Interviewer: We start with a 71-residue minibinder against a phage ABA sandwich domain-containing protein from Siphonobacter.

The target: MNTVPTMQEVAEHVHADHYKGTINGIILAGVIPEYGGQPSIWMNTKADTEWLKWVGVLANAAREVNGEWEPNWEDTTQTKYYFHYSQNNIRWCWTHHSTAGAIVFKSLEHANAAREMLNEWSKQQGLEEDGILLRALGVVKGGRK

The starting binder: QIVFELTEEDKREARRLAAEVFKEPVEVQDAIQEKLLKIAKKAGVVLGDEGSDPDSNLIYLLANIIKLAEQ

Co-folded model of the target and the binder:
């Protein structure tokens, strides 16, 4: 019945070619170094570490639905879509210009597919609806407490 | 393929029209934006300046849609 892969399956898929088969290959540029390094000074709190974990899960979902598509930030005619929080709702935005730190999608359809996958994962993690997105966007602090 | 040059007056008119849309629940606002975005893309309108939030996105999109309708 379910076509929704697990968080681990998606991580293994999206990182397979990039990291040549790395099994737990979510690597946030030196922020979560458990996969081969020592913690650094920029990993100051448990809450920040949890936030970056959920950002990584969002990034994996984006890579999964985007496939080989990548944003071309030099192409200001290419529309990139991303999630936004306002008016007590998770909403979507589009942009053609570089936006610091945004995890982007090639279409609204792809963003919606990722949101559905993230919601199934939120349920599996015992979180509220949109729980992973809310934490990745910094709206809600902390993990599964 | 169509690039409209939007004047400040165009943006002002778009903000006036957007004010009516903003009276609706956000799910309706986002549905309207989705429909308008599809219309613009199907017509070949290249969307440039957009802002950094859904409200600015809608205003800019409306400005382009108004220009398109004037064709």
């Amino acid at each position: 019945m379910n076509t929704v892969p697990t968080m681990q399956e998606v991580a293994e898929h999206v990182h397979a070619d990039h990291y040549k088969g790395t099994i737990n290959g979510i690597i946030l540029a030196g922020v979560i170094p458990e996969y081969g390094g020592q913690p650094s000074i920029w990993m100051n709190t448990k809450a920040d570490t949890e936030w970056l974990k959920w950002v990584g899960v969002l990034a994996n979902a984006a890579r999964e639905v985007n496939g080989e598509w990548e944003p071309n930030w030099e192409d200001t005619t290419q529309t990139k879509y991303y999630f936004h929080y306002s008016q007590n709702n998770i909403r979507w935005c589009w942009t053609h210009h570089s936006t610091a730190g945004a995890i982007v999608f090639k279409s609204l359809e792809h963003a919606n597919a990722a949101r559905e996958m993230l919601n199934e994962w939120s349920k599996q993690q015992g979180l509220e609806e949109d729980g992973i997105l809310l934490r990745a966007l910094g709206v809600v602090k902390g993990g599964r407490k | 393929q169509i690039v409209f040059e939007l004047t400040e007056e165009d943006k002002r008119e778009a903000r006036r029209l957007a004010a009516e849309v903003f009276k609706e629940p956000v799910e309706v606002q986002d549905a309207i934006q989705e429909k308008l975005l599809k219309i613009a893309k199907k017509a070949g309108v290249v969307l440039g300046d957009e802002g950094s939030d859904p409200d600015s996105n809608l205003i800019y999109l409306l400005a382009n849609i108004i220009k398109l309708a004037e064709q």

How does it sit?

Designer: Its second and third helices and their connecting loop lie against the target's strands. Binder Asp30 and Asp55 form salt bridges with target Arg91, while binder Gln33, Leu37, Leu47, Glu50, Asn57 and Tyr60 surround target Trp94. Every structure and outcome here is computed, not measured.

Interviewer: Tighter or looser binding after D30S+D53E?

Designer: Far looser, by prediction, with no reliable placement. Serine cannot keep Asp30's salt bridge to target Arg91, whereas binder Asp53 only grazes the target, so the lost charge is the likelier cause.

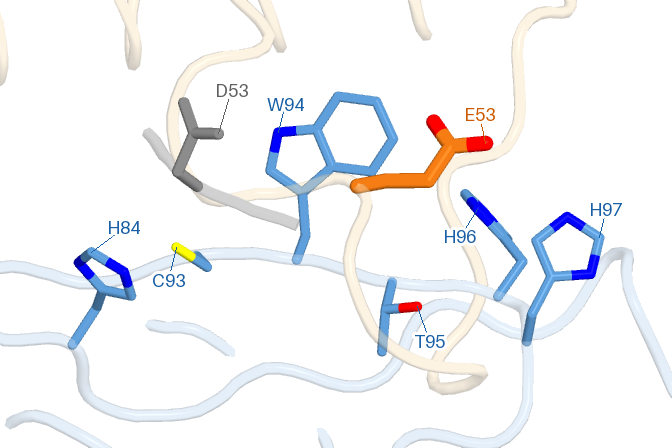
D53E overlaid on the parent's pose near target His84 and Cys93, with the old side chain gray, the new orange and the target blue. Here and below, any dashes link polar atoms that lie close in one sampled model; the discussion ignores those that don't recur across predictions.

Interviewer: Does D49Y+N57Q weaken or strengthen binding?

Designer: It strengthens predicted binding, and this variant becomes the parent. Gln57 keeps asparagine's packing on target Cys93 and Trp94 and its hydrogen bond to the Trp94 backbone, then adds another to that residue, perhaps through longer reach. Binder Leu61 also meets Trp94. Tyr49 makes no lasting contact, though neither change is tested alone.

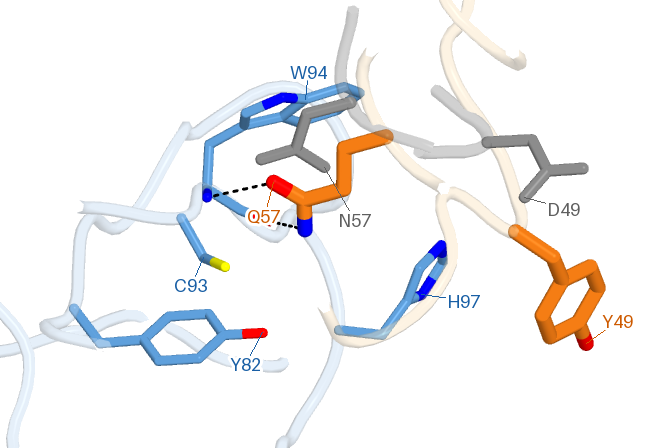
D49Y+N57Q near target Cys93, Trp94 and His97.

Interviewer: Could Q29N+E34W cost the binder some grip?

Designer: Yes, the modelled grip loosens greatly, leaving no dependable pose. Gln29 hydrogen-bonds to target Gln87, and Glu34 rests against target Trp92 and Leu108. Asparagine may fall short, or tryptophan may be too bulky, despite removing a negative charge near target Glu109.

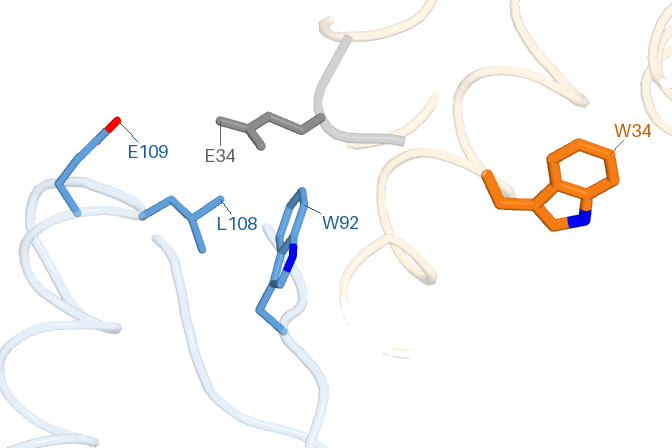
E34W overlaid on the parent's pose beside target Trp92, Leu108 and Glu109.

Interviewer: Does Q33L+E34D+L47A compromise binding relative to the parent?

Designer: Yes, severely in the prediction, and the placement is uncertain. Leucine cannot make Gln33's hydrogen bond to target Trp94. The shorter Asp34 and Ala47 may also surrender packing on target Trp92 and Trp94, respectively.

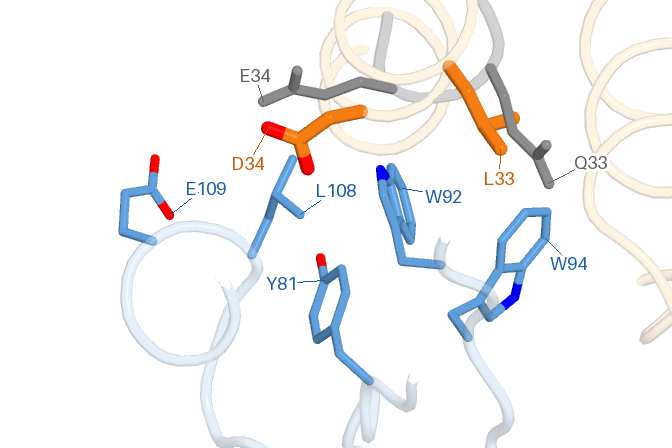
Q33L+E34D near target Trp92, Trp94 and Leu108.

Interviewer: Does Q33E+S52K improve recognition of the target?

Designer: No, predicted recognition is far worse, with no settled pose. Glutamate keeps Gln33's shape but puts a negative charge, unable to donate hydrogen bonds, beside target Trp92 and Trp94. Lysine might also crowd a spot where Ser52 only brushes the target.

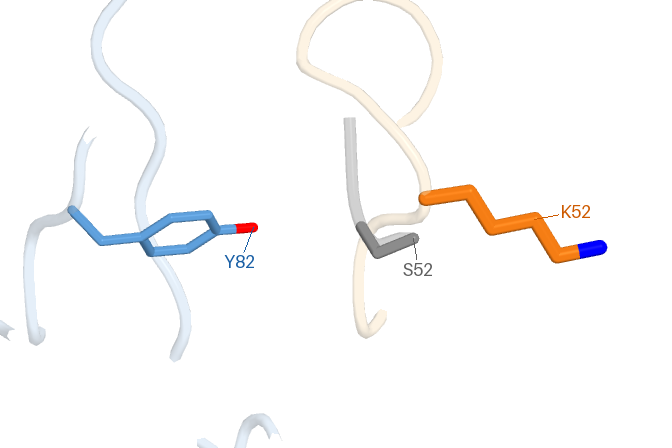
S52K beside target Tyr82.

Interviewer: Is binding preserved, improved or reduced following D30S+Q57E+L61Q?

Designer: Sharply reduced, as computed, and no convincing pose emerges. Asp30's salt bridge to target Arg91 is removed, while Gln57 and Leu61, both against target Trp94, become charged and polar, respectively. Any of these could be responsible.

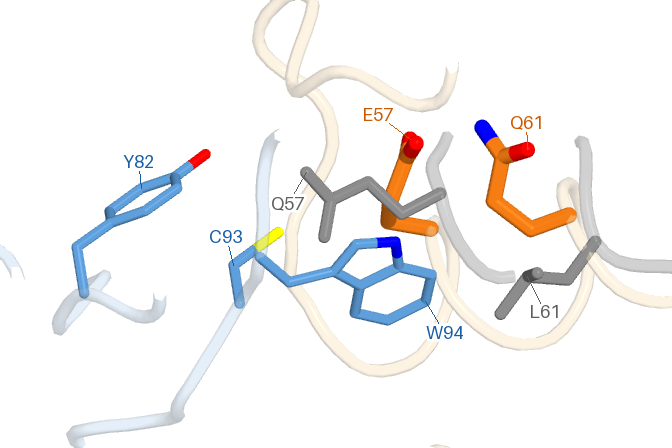
Q57E+L61Q near target Tyr82, Cys93 and Trp94.

Interviewer: Tighter or looser after E50S+P54L?

Designer: Much looser in the model, without a trustworthy pose. Pro54 fits against target His84, Arg91 and Cys93, where leucine may be a poor substitute for its compact ring. Serine may also miss Glu50's hydrogen bond to target Thr95.

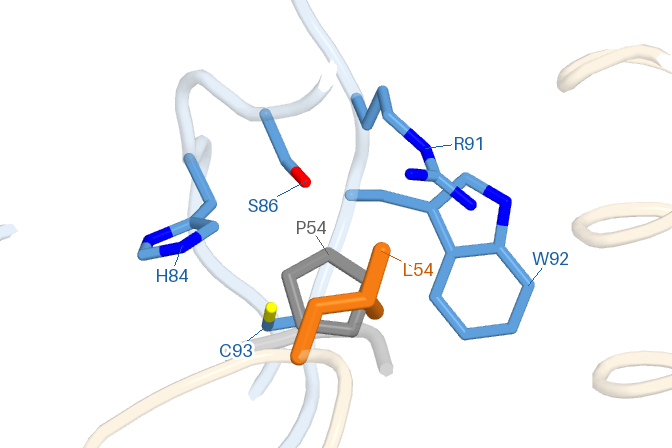
P54L near target His84, Arg91 and Cys93.

Interviewer: Does Q33L+E50Q weaken or strengthen binding?

Designer: It greatly weakens predicted binding. Gln50 keeps glutamate's contacts with target Trp94 and Thr95. Leu33 lies against target Trp92 and Trp94 but loses the hydrogen bond, suggesting that packing alone is insufficient there.

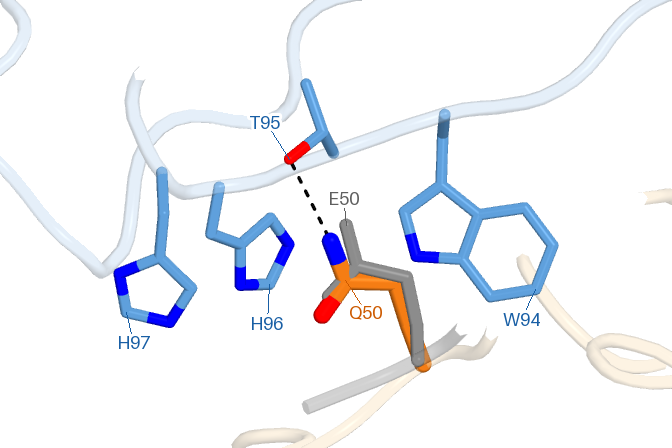
E50Q near target Trp94, Thr95 and His96.

Interviewer: Could K41T+G48L+P54E cost some grip?

Designer: Yes, a great deal of the expected grip, and the pose is unresolved. In the parent, Lys41 hydrogen-bonds to target Thr79, Gly48's backbone bonds to target His97, and Pro54 nestles against the strands. All three sites change, so the cause is unclear.

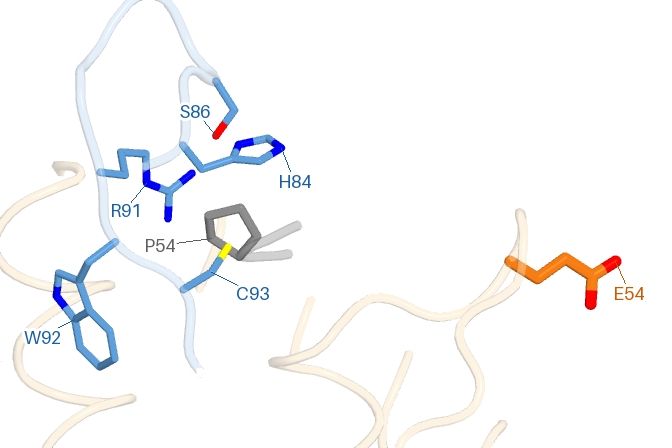
P54E overlaid on the parent's pose near target His84, Arg91 and Cys93.

Interviewer: Does L47P+G48A+Y49D compromise binding?

Designer: No, it's a predicted improvement and becomes the parent, with Asp49 restored. Pro47 still touches target Trp94. Binder positions 47 and 48 lose their backbone hydrogen bonds to target His96 and His97, but binder Glu50 gains bonds to both, and Val46 settles against His96. Proline and alanine may stiffen the loop in a useful shape.

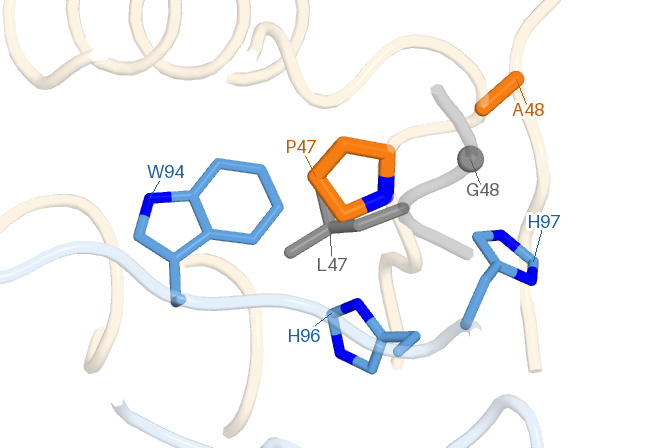
L47P+G48A near target Trp94, His96 and His97.

Interviewer: Does V28K+Q33R improve recognition?

Designer: No, modelled recognition worsens. Arg33 trades the hydrogen bond to target Trp94 for one to the target's Trp92 backbone, and approaches the similarly charged target Arg91. Binder Glu50 and Gln57 also lose hydrogen bonds. Position 28 has no stable contact either way, leaving its role unexplained.

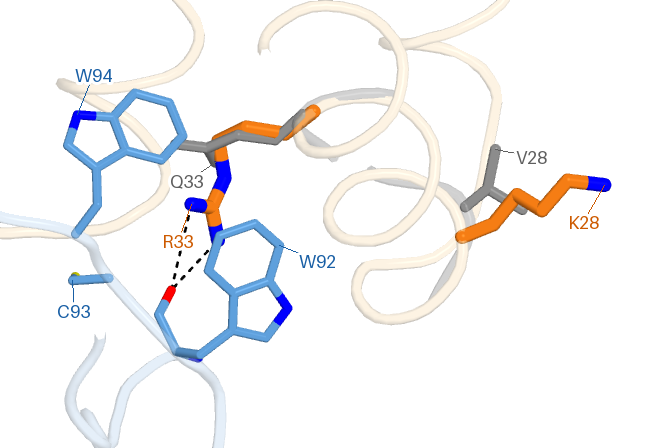
V28K+Q33R with target Trp92, Cys93 and Trp94.

Interviewer: Is binding preserved, improved or reduced following Q33R+S52D?

Designer: Roughly preserved in the prediction, so the parent stays. Arg33 again bonds to target Trp92, while Asp52 loses serine's backbone bond to target His84. Arginine can evidently be accommodated, which casts suspicion on V28K in the previous variant.

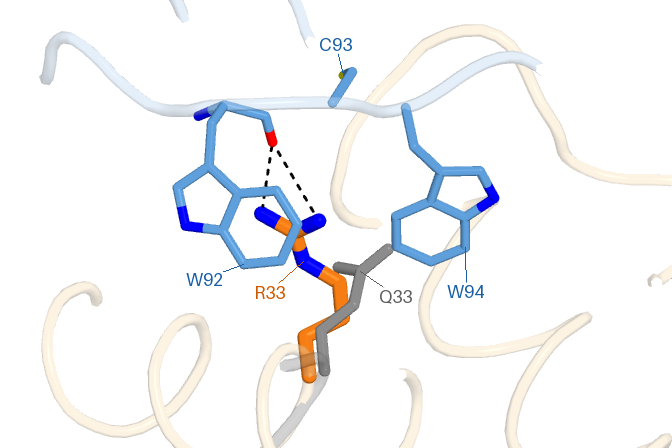
Q33R near target Trp92, Cys93 and Trp94.

Interviewer: Tighter or looser after Q33R+E50P?

Designer: Neither, really, as modelled, and the parent stays. Arg33 bonds as before. Pro50 touches target Trp94 but gives up Glu50's hydrogen bonds to target Thr95, His96 and His97. Those bonds may be dispensable, or proline's rigidity may compensate.

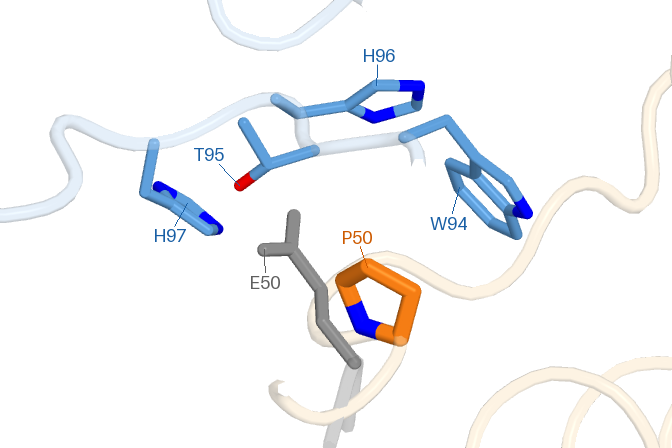
E50P beside target Trp94, Thr95, His96 and His97.

Interviewer: Does E34G+P47N+P54A weaken or strengthen binding?

Designer: It weakens computed binding by a wide margin. Gly34 loses target Leu108 and scarcely reaches Trp92, while Ala54 keeps target Arg91 but loses His84 and Cys93. Asn47 still meets target Trp94. Thinner packing is a plausible cause, and glycine may also destabilize the helix.

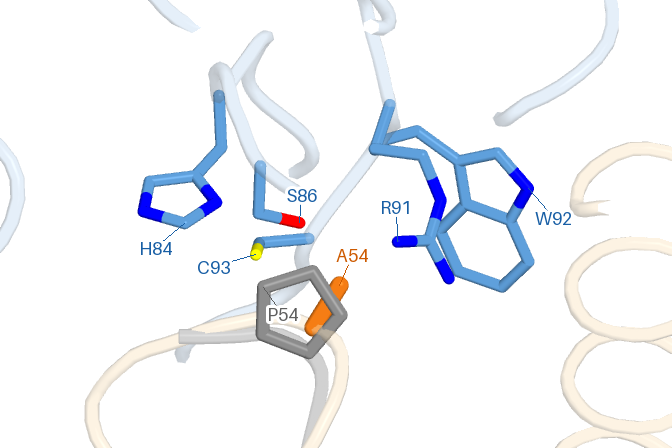
P54A near target His84, Arg91 and Cys93.

Interviewer: Could Q29S+K41Y+Q57V cost some grip?

Designer: Yes, the predicted grip loosens drastically, with no clear placement. Gln29 and Lys41 only skim the target in this parent. That makes Q57V the leading suspect, since valine's side chain cannot hydrogen-bond to target Trp94.

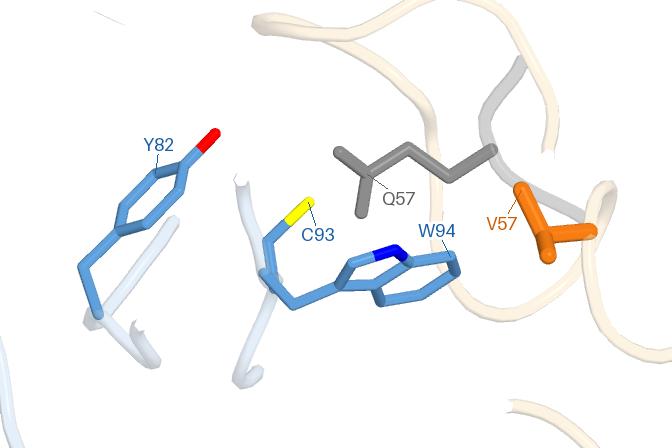
Q57V near target Tyr82, Cys93 and Trp94.

Interviewer: Does Q29R+Q33M+K41Q compromise binding?

Designer: Yes, heavily, by prediction. Arg29 brings positive charge near target Arg91, and Met33 touches target Trp92 and Trp94 without hydrogen bonding. Binder Glu50 also loses contacts with target Trp94 and Thr95. Gln41's new bond to target Tyr81 apparently cannot compensate.

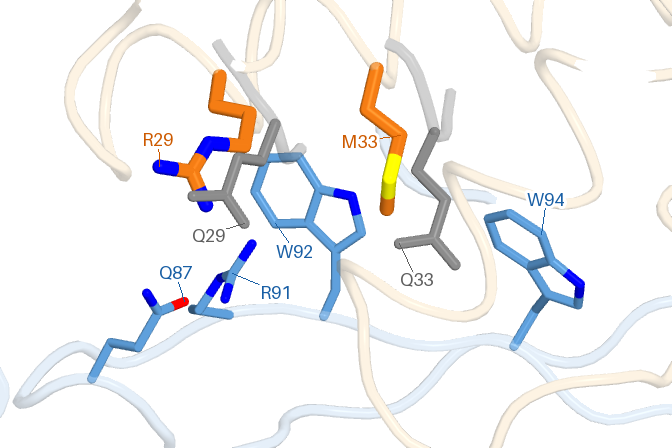
Q29R+Q33M near target Gln87, Arg91, Trp92 and Trp94.

Interviewer: Does A14G+Q33R improve recognition?

Designer: No, expected recognition is about the same, and the parent stays. Position 14, in the binder's first helix, has no persistent target contact. Arg33 again bonds to the target's Trp92 backbone, perhaps standing in for glutamine's bond.

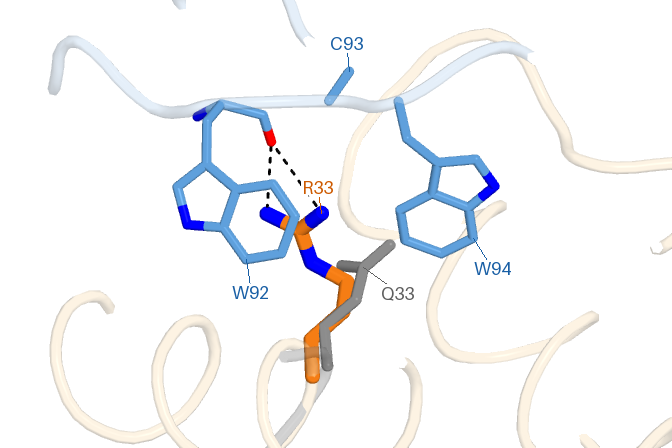
Q33R beside target Trp92, Cys93 and Trp94.

Interviewer: Which design comes out best overall?

Designer: The one carrying L47P+G48A+N57Q. It is predicted to bind far better than the start, with a confidently modelled interface.

Its sequence: QIVFELTEEDKREARRLAAEVFKEPVEVQDAIQEKLLKIAKKAGVVPADEGSDPDSQLIYLLANIIKLAEQ

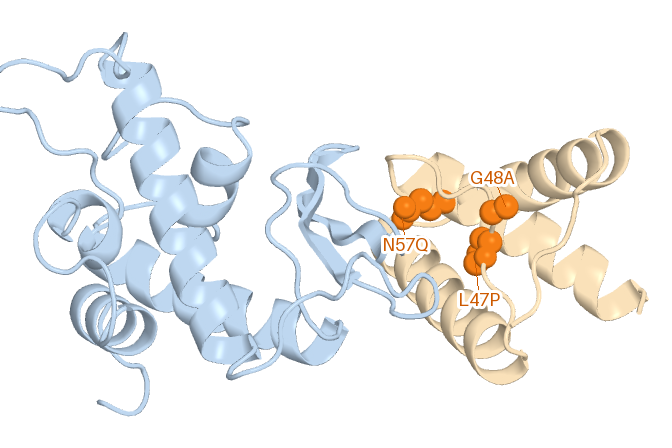
The final complex, with the target pale blue, the binder pale orange and side chains that differ from the start as orange spheres.

Interviewer: What does this target want from a binder?

Designer: The predictions favor packing combined with hydrogen bonds around target Trp92 and Trp94, though the changes come in groups, so individual preferences are inferred. On the binder, that means glutamine at 57 and a hydrogen-bond donor, glutamine or arginine, at 33, with Leu37 and Leu61 supplying nonpolar contact. They also favor Asp30 and Asp55 facing target Arg91, Glu34 against target Trp92 and Leu108, and Pro54 against target His84 and Cys93. The binder's loop does best with Pro47 and Ala48, while positions 50 and 52 allow some latitude.

They disfavor variants that put nonpolar or acidic residues at binder positions 33 or 57, remove Asp30, replace Pro54, or change the size of Glu34.